# Shaping a minibinder against deoxyguanosine kinase

A tryptophan lies at the centre of this site on deoxyguanosine kinase from lampreys (Petromyzontidae), touched by both helices of an 81-residue minibinder. All structures and binding effects here come from computation, not measurement.

Target sequence: MPAESSSVSQSTPTSSSSSSSSSPSPPPHRLADLRWSTAEVRMAETSDSSVRQRCFKKISVEGNIACGKSTLVKVLQKLRPNWHVVPEPLEKWQNVVGRESGSMPAEMGAASNLLGLRLGDPKRWAYTFQTWATLSRLHIALAASHPPERHTVYERSVYSNRYVFAASLHEQGSMNDTEWVVYQEWQGWLLSELDKRVELDGMVYLRAEPEACLARMRVRNREEERGVGLEYLDALHKRHENWLVDRTTVVHHPCSSDTPVLVLDANQDFESNEELQAELINQIEDFLDKI

Starting design: GEEREERREMRKLFKEILKDIREEMKEFIKEFKKEIDESDDGDDDDDELEEMYEEMVEFLEFIEDLIEELEEEEEEEEESS

Co-folded model of the target and the binder:
């Protein structure tokens, strides 16, 4: 059960903190001050001077479908076991909802076919799943130690949810204008309330051409990816380039156009190349030391 | 004040969004479980579908907890007004 860390039931009973007794009430609390994980919040607030100064960073690994992101994350866990790696939640659902409306590739596996056929038009669910994906990442952020006790590496981020995937769904028409405005308003507000808990110290962009991504995707032959074509990969690539290379995407607090980005070349397949794997990991470590 | 009133309004909006998502997720989960039960042939696909189902149920529990926390925060602010 690799999803055991996504269980939130432990935050419910203690969050009823009926013991609050202060009057007059303090200024309004930010959402990050809610008591979903009391032990972790207390650690962040009570960081004492007896703990040696530790400068642990939070970064994300961003990239197109099949750019090698999952491989890089697995290699990172192996070569830097003391770092905290957070897998992408709901990865299988991203591609199901992002397909063209009414389109079901004939060669999809049973699970993906049943989801597409039974769940109806992907446009019906695009907003719901993007909301789910975003809130799942925020749940993880709220459960995590703050400040971090280890270097933390997220496999994608709430920022790619908005600036790459949700924006792409809106551009395609799968998320209508009203849904897109509502998503942006609540997402922007919520991240502003969480502030430092969701802020990244840097981002790693695992950059590969759409054609390389397509070739790798066909080799690994995942059922949920069989409906993904070059046009979609190209659209996602352009959004990553605008956001992380050209820095022309309009970004909102706590995301910043000043957030450092390390661009790693992933056009060469590194899955079976231990020397290239080690080089990529060394670059990430050097990046963490500099930011 | 003025920013405090805006934040309170945004919290209420977010709470309503969570309630809407909760009801949509309940509907989705119900349909998804029905699909699992109809396709139960004991093959490998059933294990993956069950894991996906469990993820949705766990998320629903998180949403319930979050709504409860926001309701408690709202009550505290109203008493202090």

That tryptophan is the target's Trp132. Each trial makes two substitutions in the binder and compares the result with the working design, the best so far.

## The central tryptophan and the amino-terminal loop

The first trial is M25W+L70E. Binder Met25 rests on target Trp132, while Leu70 only grazes Leu31 and Leu34. Relative to the starting design, the pair is predicted to be highly detrimental to binding. Trp25 reaches Thr128 as well as Trp132, but the binder shifts and its Phe28 loses Trp93 and Phe129. Glu70 finds no lasting partner. The bulky indole may crowd the centre.

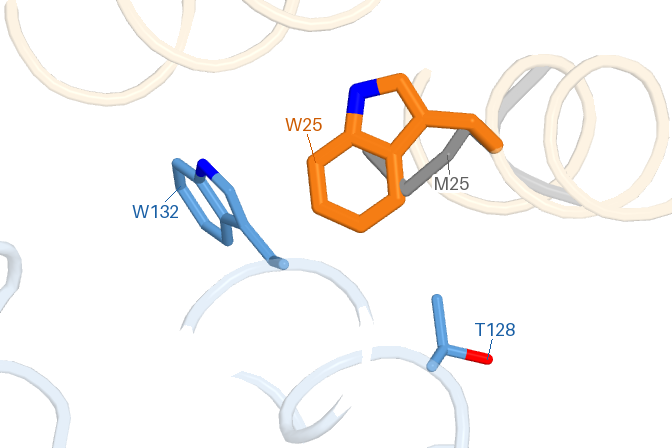
M25W near target Thr128 and Trp132, with the old binder overlaid on the new pose, the old side chain gray, the new orange and target residues blue. Throughout, dashed lines are the polar contacts of just the one model drawn; a bond that most other predictions lack is treated as absent in the text.

Next comes E69D+E73R. Binder Glu69 lies against target Leu34, and Glu73 brushes His29 and Leu34. The variant is predicted to bind more strongly and becomes the working design. Asp69 forms a salt bridge and a backbone hydrogen bond with target Arg35, while Arg73 hydrogen-bonds to His29 and the Asp33 backbone. Either substitution could help secure this end of the second helix.

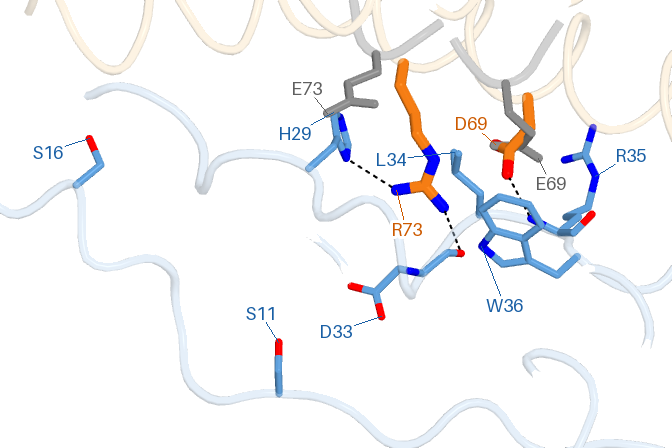
E69D+E73R beside target His29, Asp33, Leu34 and Arg35.

D69N+L70W replaces that aspartate, paired with target Arg35, and a leucine touching Leu34. It compromises predicted affinity and is dropped. Asn69 has no stable contact, and Trp70 meets target Leu31 and Trp189 in a shifted pose. The lost pairing, the added bulk or both may be responsible.

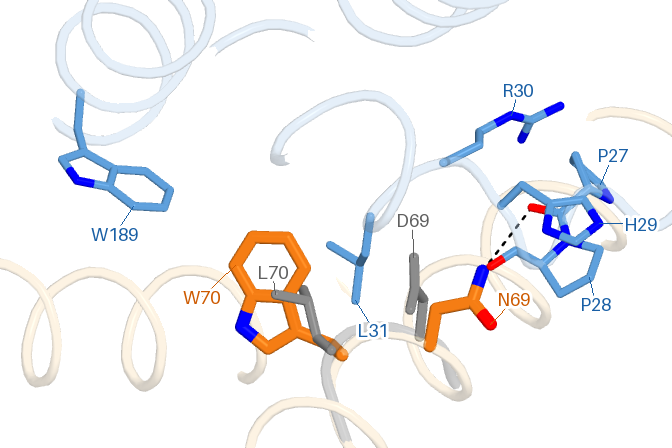
D69N+L70W near target Arg30, Leu31 and Trp189, with the old binder overlaid on the new pose.

## The basic rim

In E24D+M52E, binder Glu24 starts out bonded to target Arg124 and Thr128, and Met52 lies against Lys92, Trp93 and Leu115. Think of this pair as a predicted upgrade to binding; both substitutions are carried forward. The shorter Asp24 keeps both bonds and nestles against Thr128. Glu52 makes a salt bridge with Lys92 and a hydrogen bond to Trp93, suggesting that an acid suits this edge, although the two effects cannot be separated.

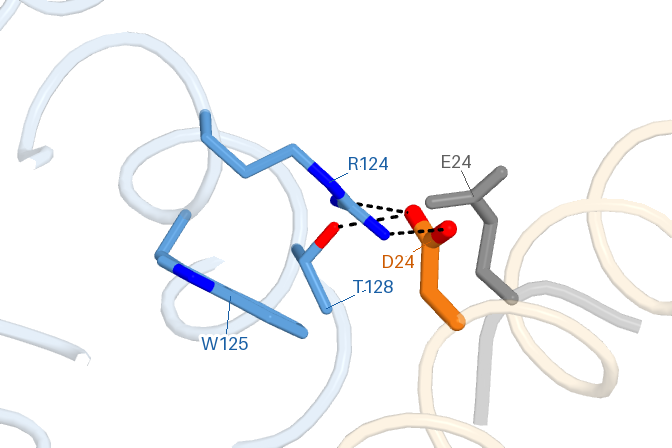
E24D beside target Arg124, Trp125 and Thr128.

L49F+E52D enlarges binder Leu49, which touches target Ala111, and shortens the acid bonded to Lys92 and Trp93. The variant is expected to associate about as readily as the working design, which stays. Phe49 still touches Ala111, and Asp52 keeps the salt bridge but loses Trp93. Charge may matter more than reach at position 52.

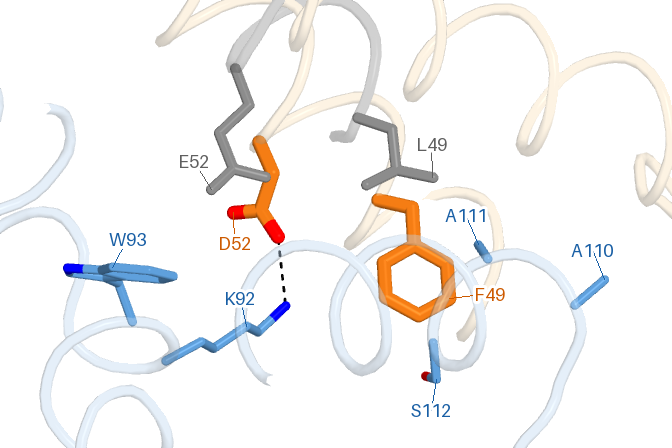
L49F+E52D near target Lys92, Trp93 and Ala111.

## The aromatic patches

The next trial is F14Y+L49V. Binder Phe14 sits among target Leu135, Trp186, Trp189 and Leu190, and Leu49 meets Ala111. The pair is predicted to be very harmful to binding and is set aside. Tyr14 loses Trp186, and Val49 has no consistent contact. A hydroxyl is plausibly costly in this nonpolar pocket, though the shorter valine may contribute.

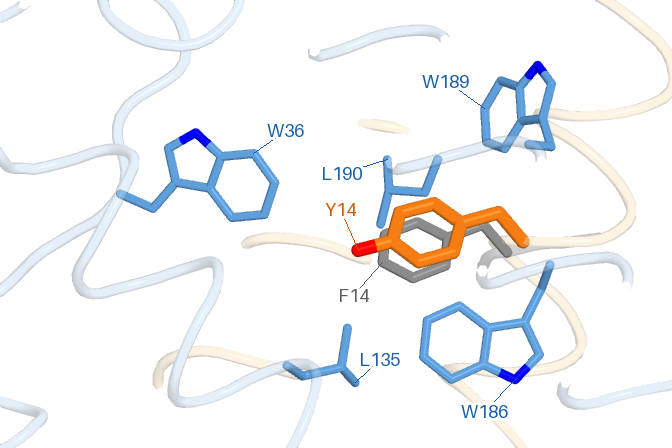
F14Y among target Leu135, Trp186, Trp189 and Leu190.

M25Y+F28W changes binder Met25, on target Trp132, and Phe28, which spans Trp93, Trp125, Phe129 and Trp132. Modelled binding is far weaker, so the working design stands. Tyr25 stays on Trp132, but Trp28 touches only Leu115 and Trp132, giving up the rest of the aromatic cluster. The larger rings probably do not fit together here.

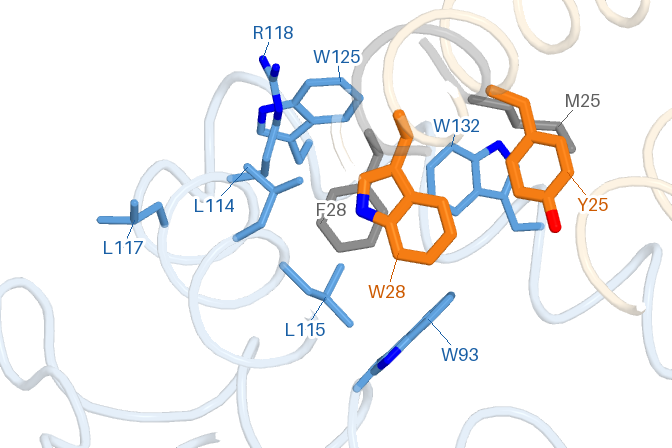
M25Y+F28W near target Trp93, Leu115, Trp125 and Trp132.

## Around Trp132 and Ser136

In I21L+F59D, binder Ile21 begins against target Thr128 and Thr131, and Phe59 against Trp132, Leu135, Ser136 and His139. The pair boosts predicted affinity and joins the working design. Leu21 now touches Thr131 and Trp132, Asp59 hydrogen-bonds to Trp132 and Ser136, and binder Ile63 picks up Leu135. An indole NH and a serine hydroxyl can both donate to a carboxylate, which may explain the gain, although Leu21 could share the credit.

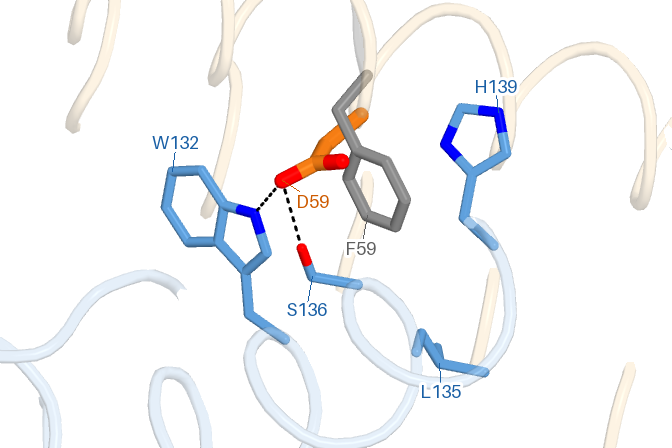
F59D beside target Trp132, Leu135, Ser136 and His139.

M56F+D59K replaces that hydrogen-bonded aspartate and binder Met56, which contacts target Leu90, Trp93 and Trp132. Consider it a predicted downgrade, and it is not kept. Phe56 retains the methionine's partners, while Lys59 lies along Leu90, Trp132 and Ser136 without the hydrogen bonds. Lysine cannot accept them, a plausible cause, but the stiffer Phe56 may also matter.

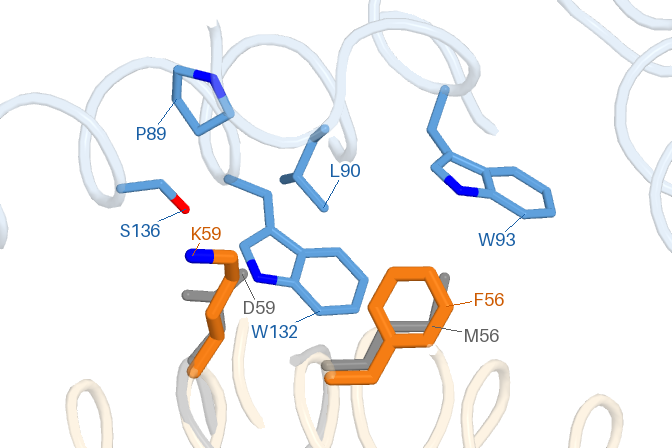
M56F+D59K near target Leu90, Trp93, Trp132 and Ser136, with the old binder overlaid on the new pose.

## The outer salt bridges

E27D+D69G alters two binder acids. Glu27 pairs with target Arg124 and touches Trp125; Asp69, in the current pose, pairs with Arg30 and touches Ala32. The change is likely neutral for binding in the model, and the working design stays. Both new residues only skim the target. The lost salt bridges may be worth little, as is common where water competes for charges.

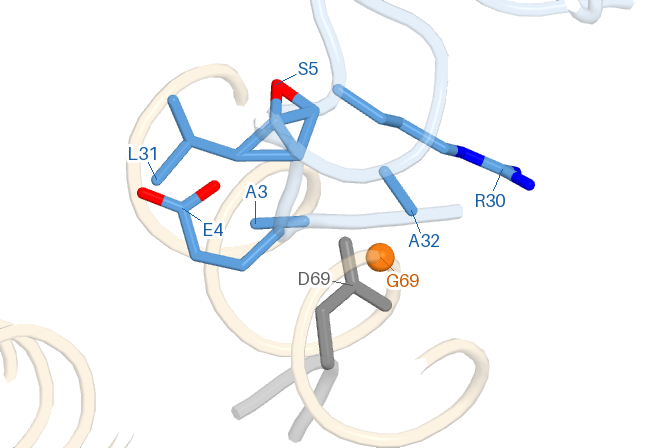
D69G near target Arg30, Leu31 and Ala32.

With R7Q+L21V, the residues replaced are binder Arg7, paired with target Glu193, and Leu21, on Thr131 and Trp132. The variant is predicted to bind about as strongly as the working design and is not adopted. Gln7 hydrogen-bonds to Trp189 and Glu193, perhaps making up for the salt bridge, while Val21 keeps only Thr131.

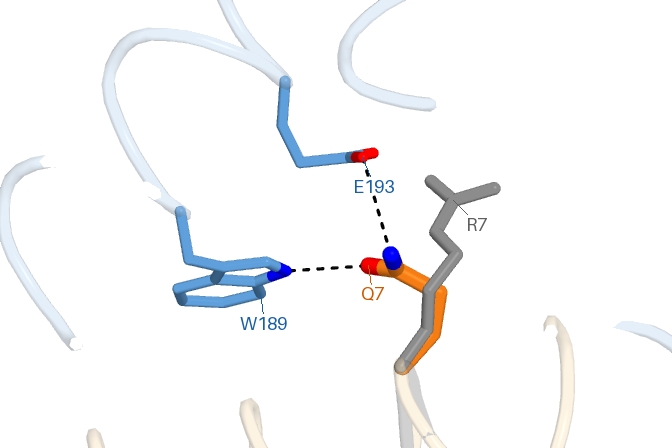
R7Q beside target Trp189 and Glu193, with the old binder overlaid on the new pose.

## The nonpolar face of the first helix

M10L+L18W changes binder Met10, which rests on target Trp189, and Leu18, which hardly reaches Leu135. It severely compromises computed affinity and is discarded. Leu10 loses its hold, while Trp18 settles against Trp186, Trp189 and Leu190. Binder Phe14 loses Leu31 and Leu135, suggesting that the new ring competes for its pocket.

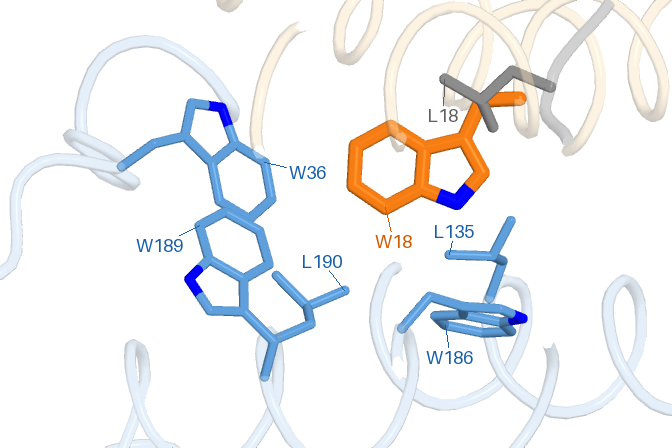
L18W among target Leu135, Trp186, Trp189 and Leu190.

F14L+F32S removes two binder rings: Phe14, in that pocket, and Phe32, on target Trp93 and Leu114. This is an expected downgrade to binding, so both rings stay. Leu14 makes only glancing contacts, and Ser32 keeps Leu114 but loses Trp93. The smaller side chains probably cover too little nonpolar surface.

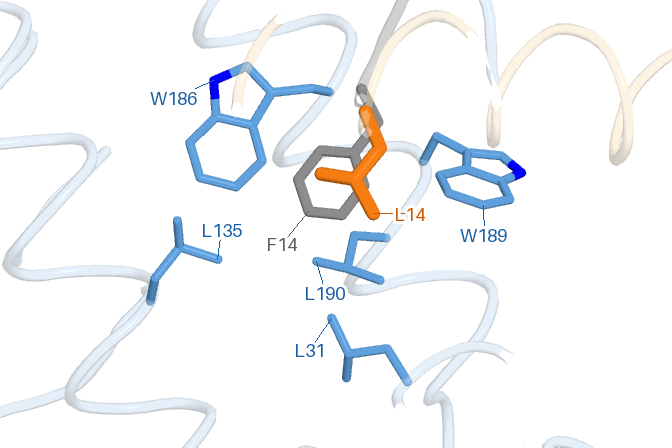
F14L among target Leu31, Leu135, Trp186, Trp189 and Leu190.

L18I+M25E returns to binder Leu18, just grazing target Leu135, and Met25, on Trp132. The variant is predicted to associate far less readily than the working design and is rejected. Ile18 gains contact with Leu135 and Glu25 hydrogen-bonds to Trp132, but the pose shifts and contacts with Arg30, Leu31 and Leu114 are lost. Burying a charge at position 25 may cost more than its hydrogen bond repays.

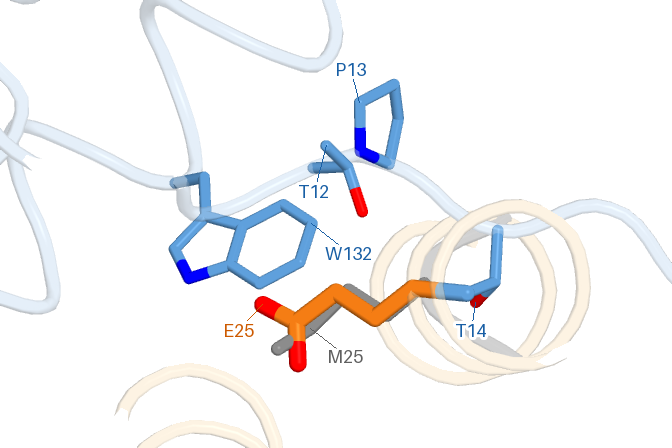
M25E near target Trp132, with the old binder overlaid on the new pose.

## The interface as a whole

The best design carries I21L+E24D+M52E+F59D+E69D+E73R. It is predicted to bind far better than the start, with a confidently modelled interface. Some early contacts do not survive: binder Arg73 ends up near the like-charged target Arg35, so its final contacts explain no benefit.

Final design: GEEREERREMRKLFKEILKDLREDMKEFIKEFKKEIDESDDGDDDDDELEEEYEEMVEDLEFIEDLIEDLEEREEEEEESS

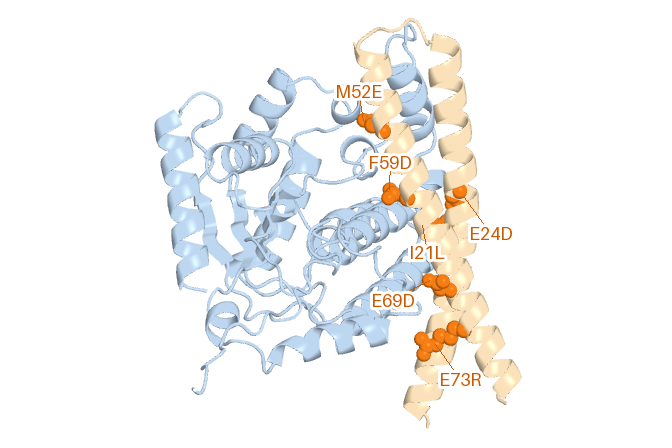
The final complex, with the target pale blue, the binder pale orange and side chains that differ from the start as orange spheres.

The predictions favor a closely fitted nonpolar core. On the binder, that means phenylalanine at 14 for the target's Trp186 and Trp189 pocket, phenylalanines at 28 and 32 near Trp93, flexible methionines at 25 and 56 against Trp132, and an aliphatic residue at 21. Around this core they favor acids: at 24 for target Arg124 and Thr128, at 52 for Lys92, and at 59 for Trp132 and Ser136. The salt bridges from binder positions 7, 27 and 69 appear more negotiable.

Because substitutions come in pairs, these preferences remain inferences. With that caution, the predictions argue against large rings or an acid at binder position 25, tyrosine or leucine at 14, tryptophan at 18, 28 or 70, and lysine at 59.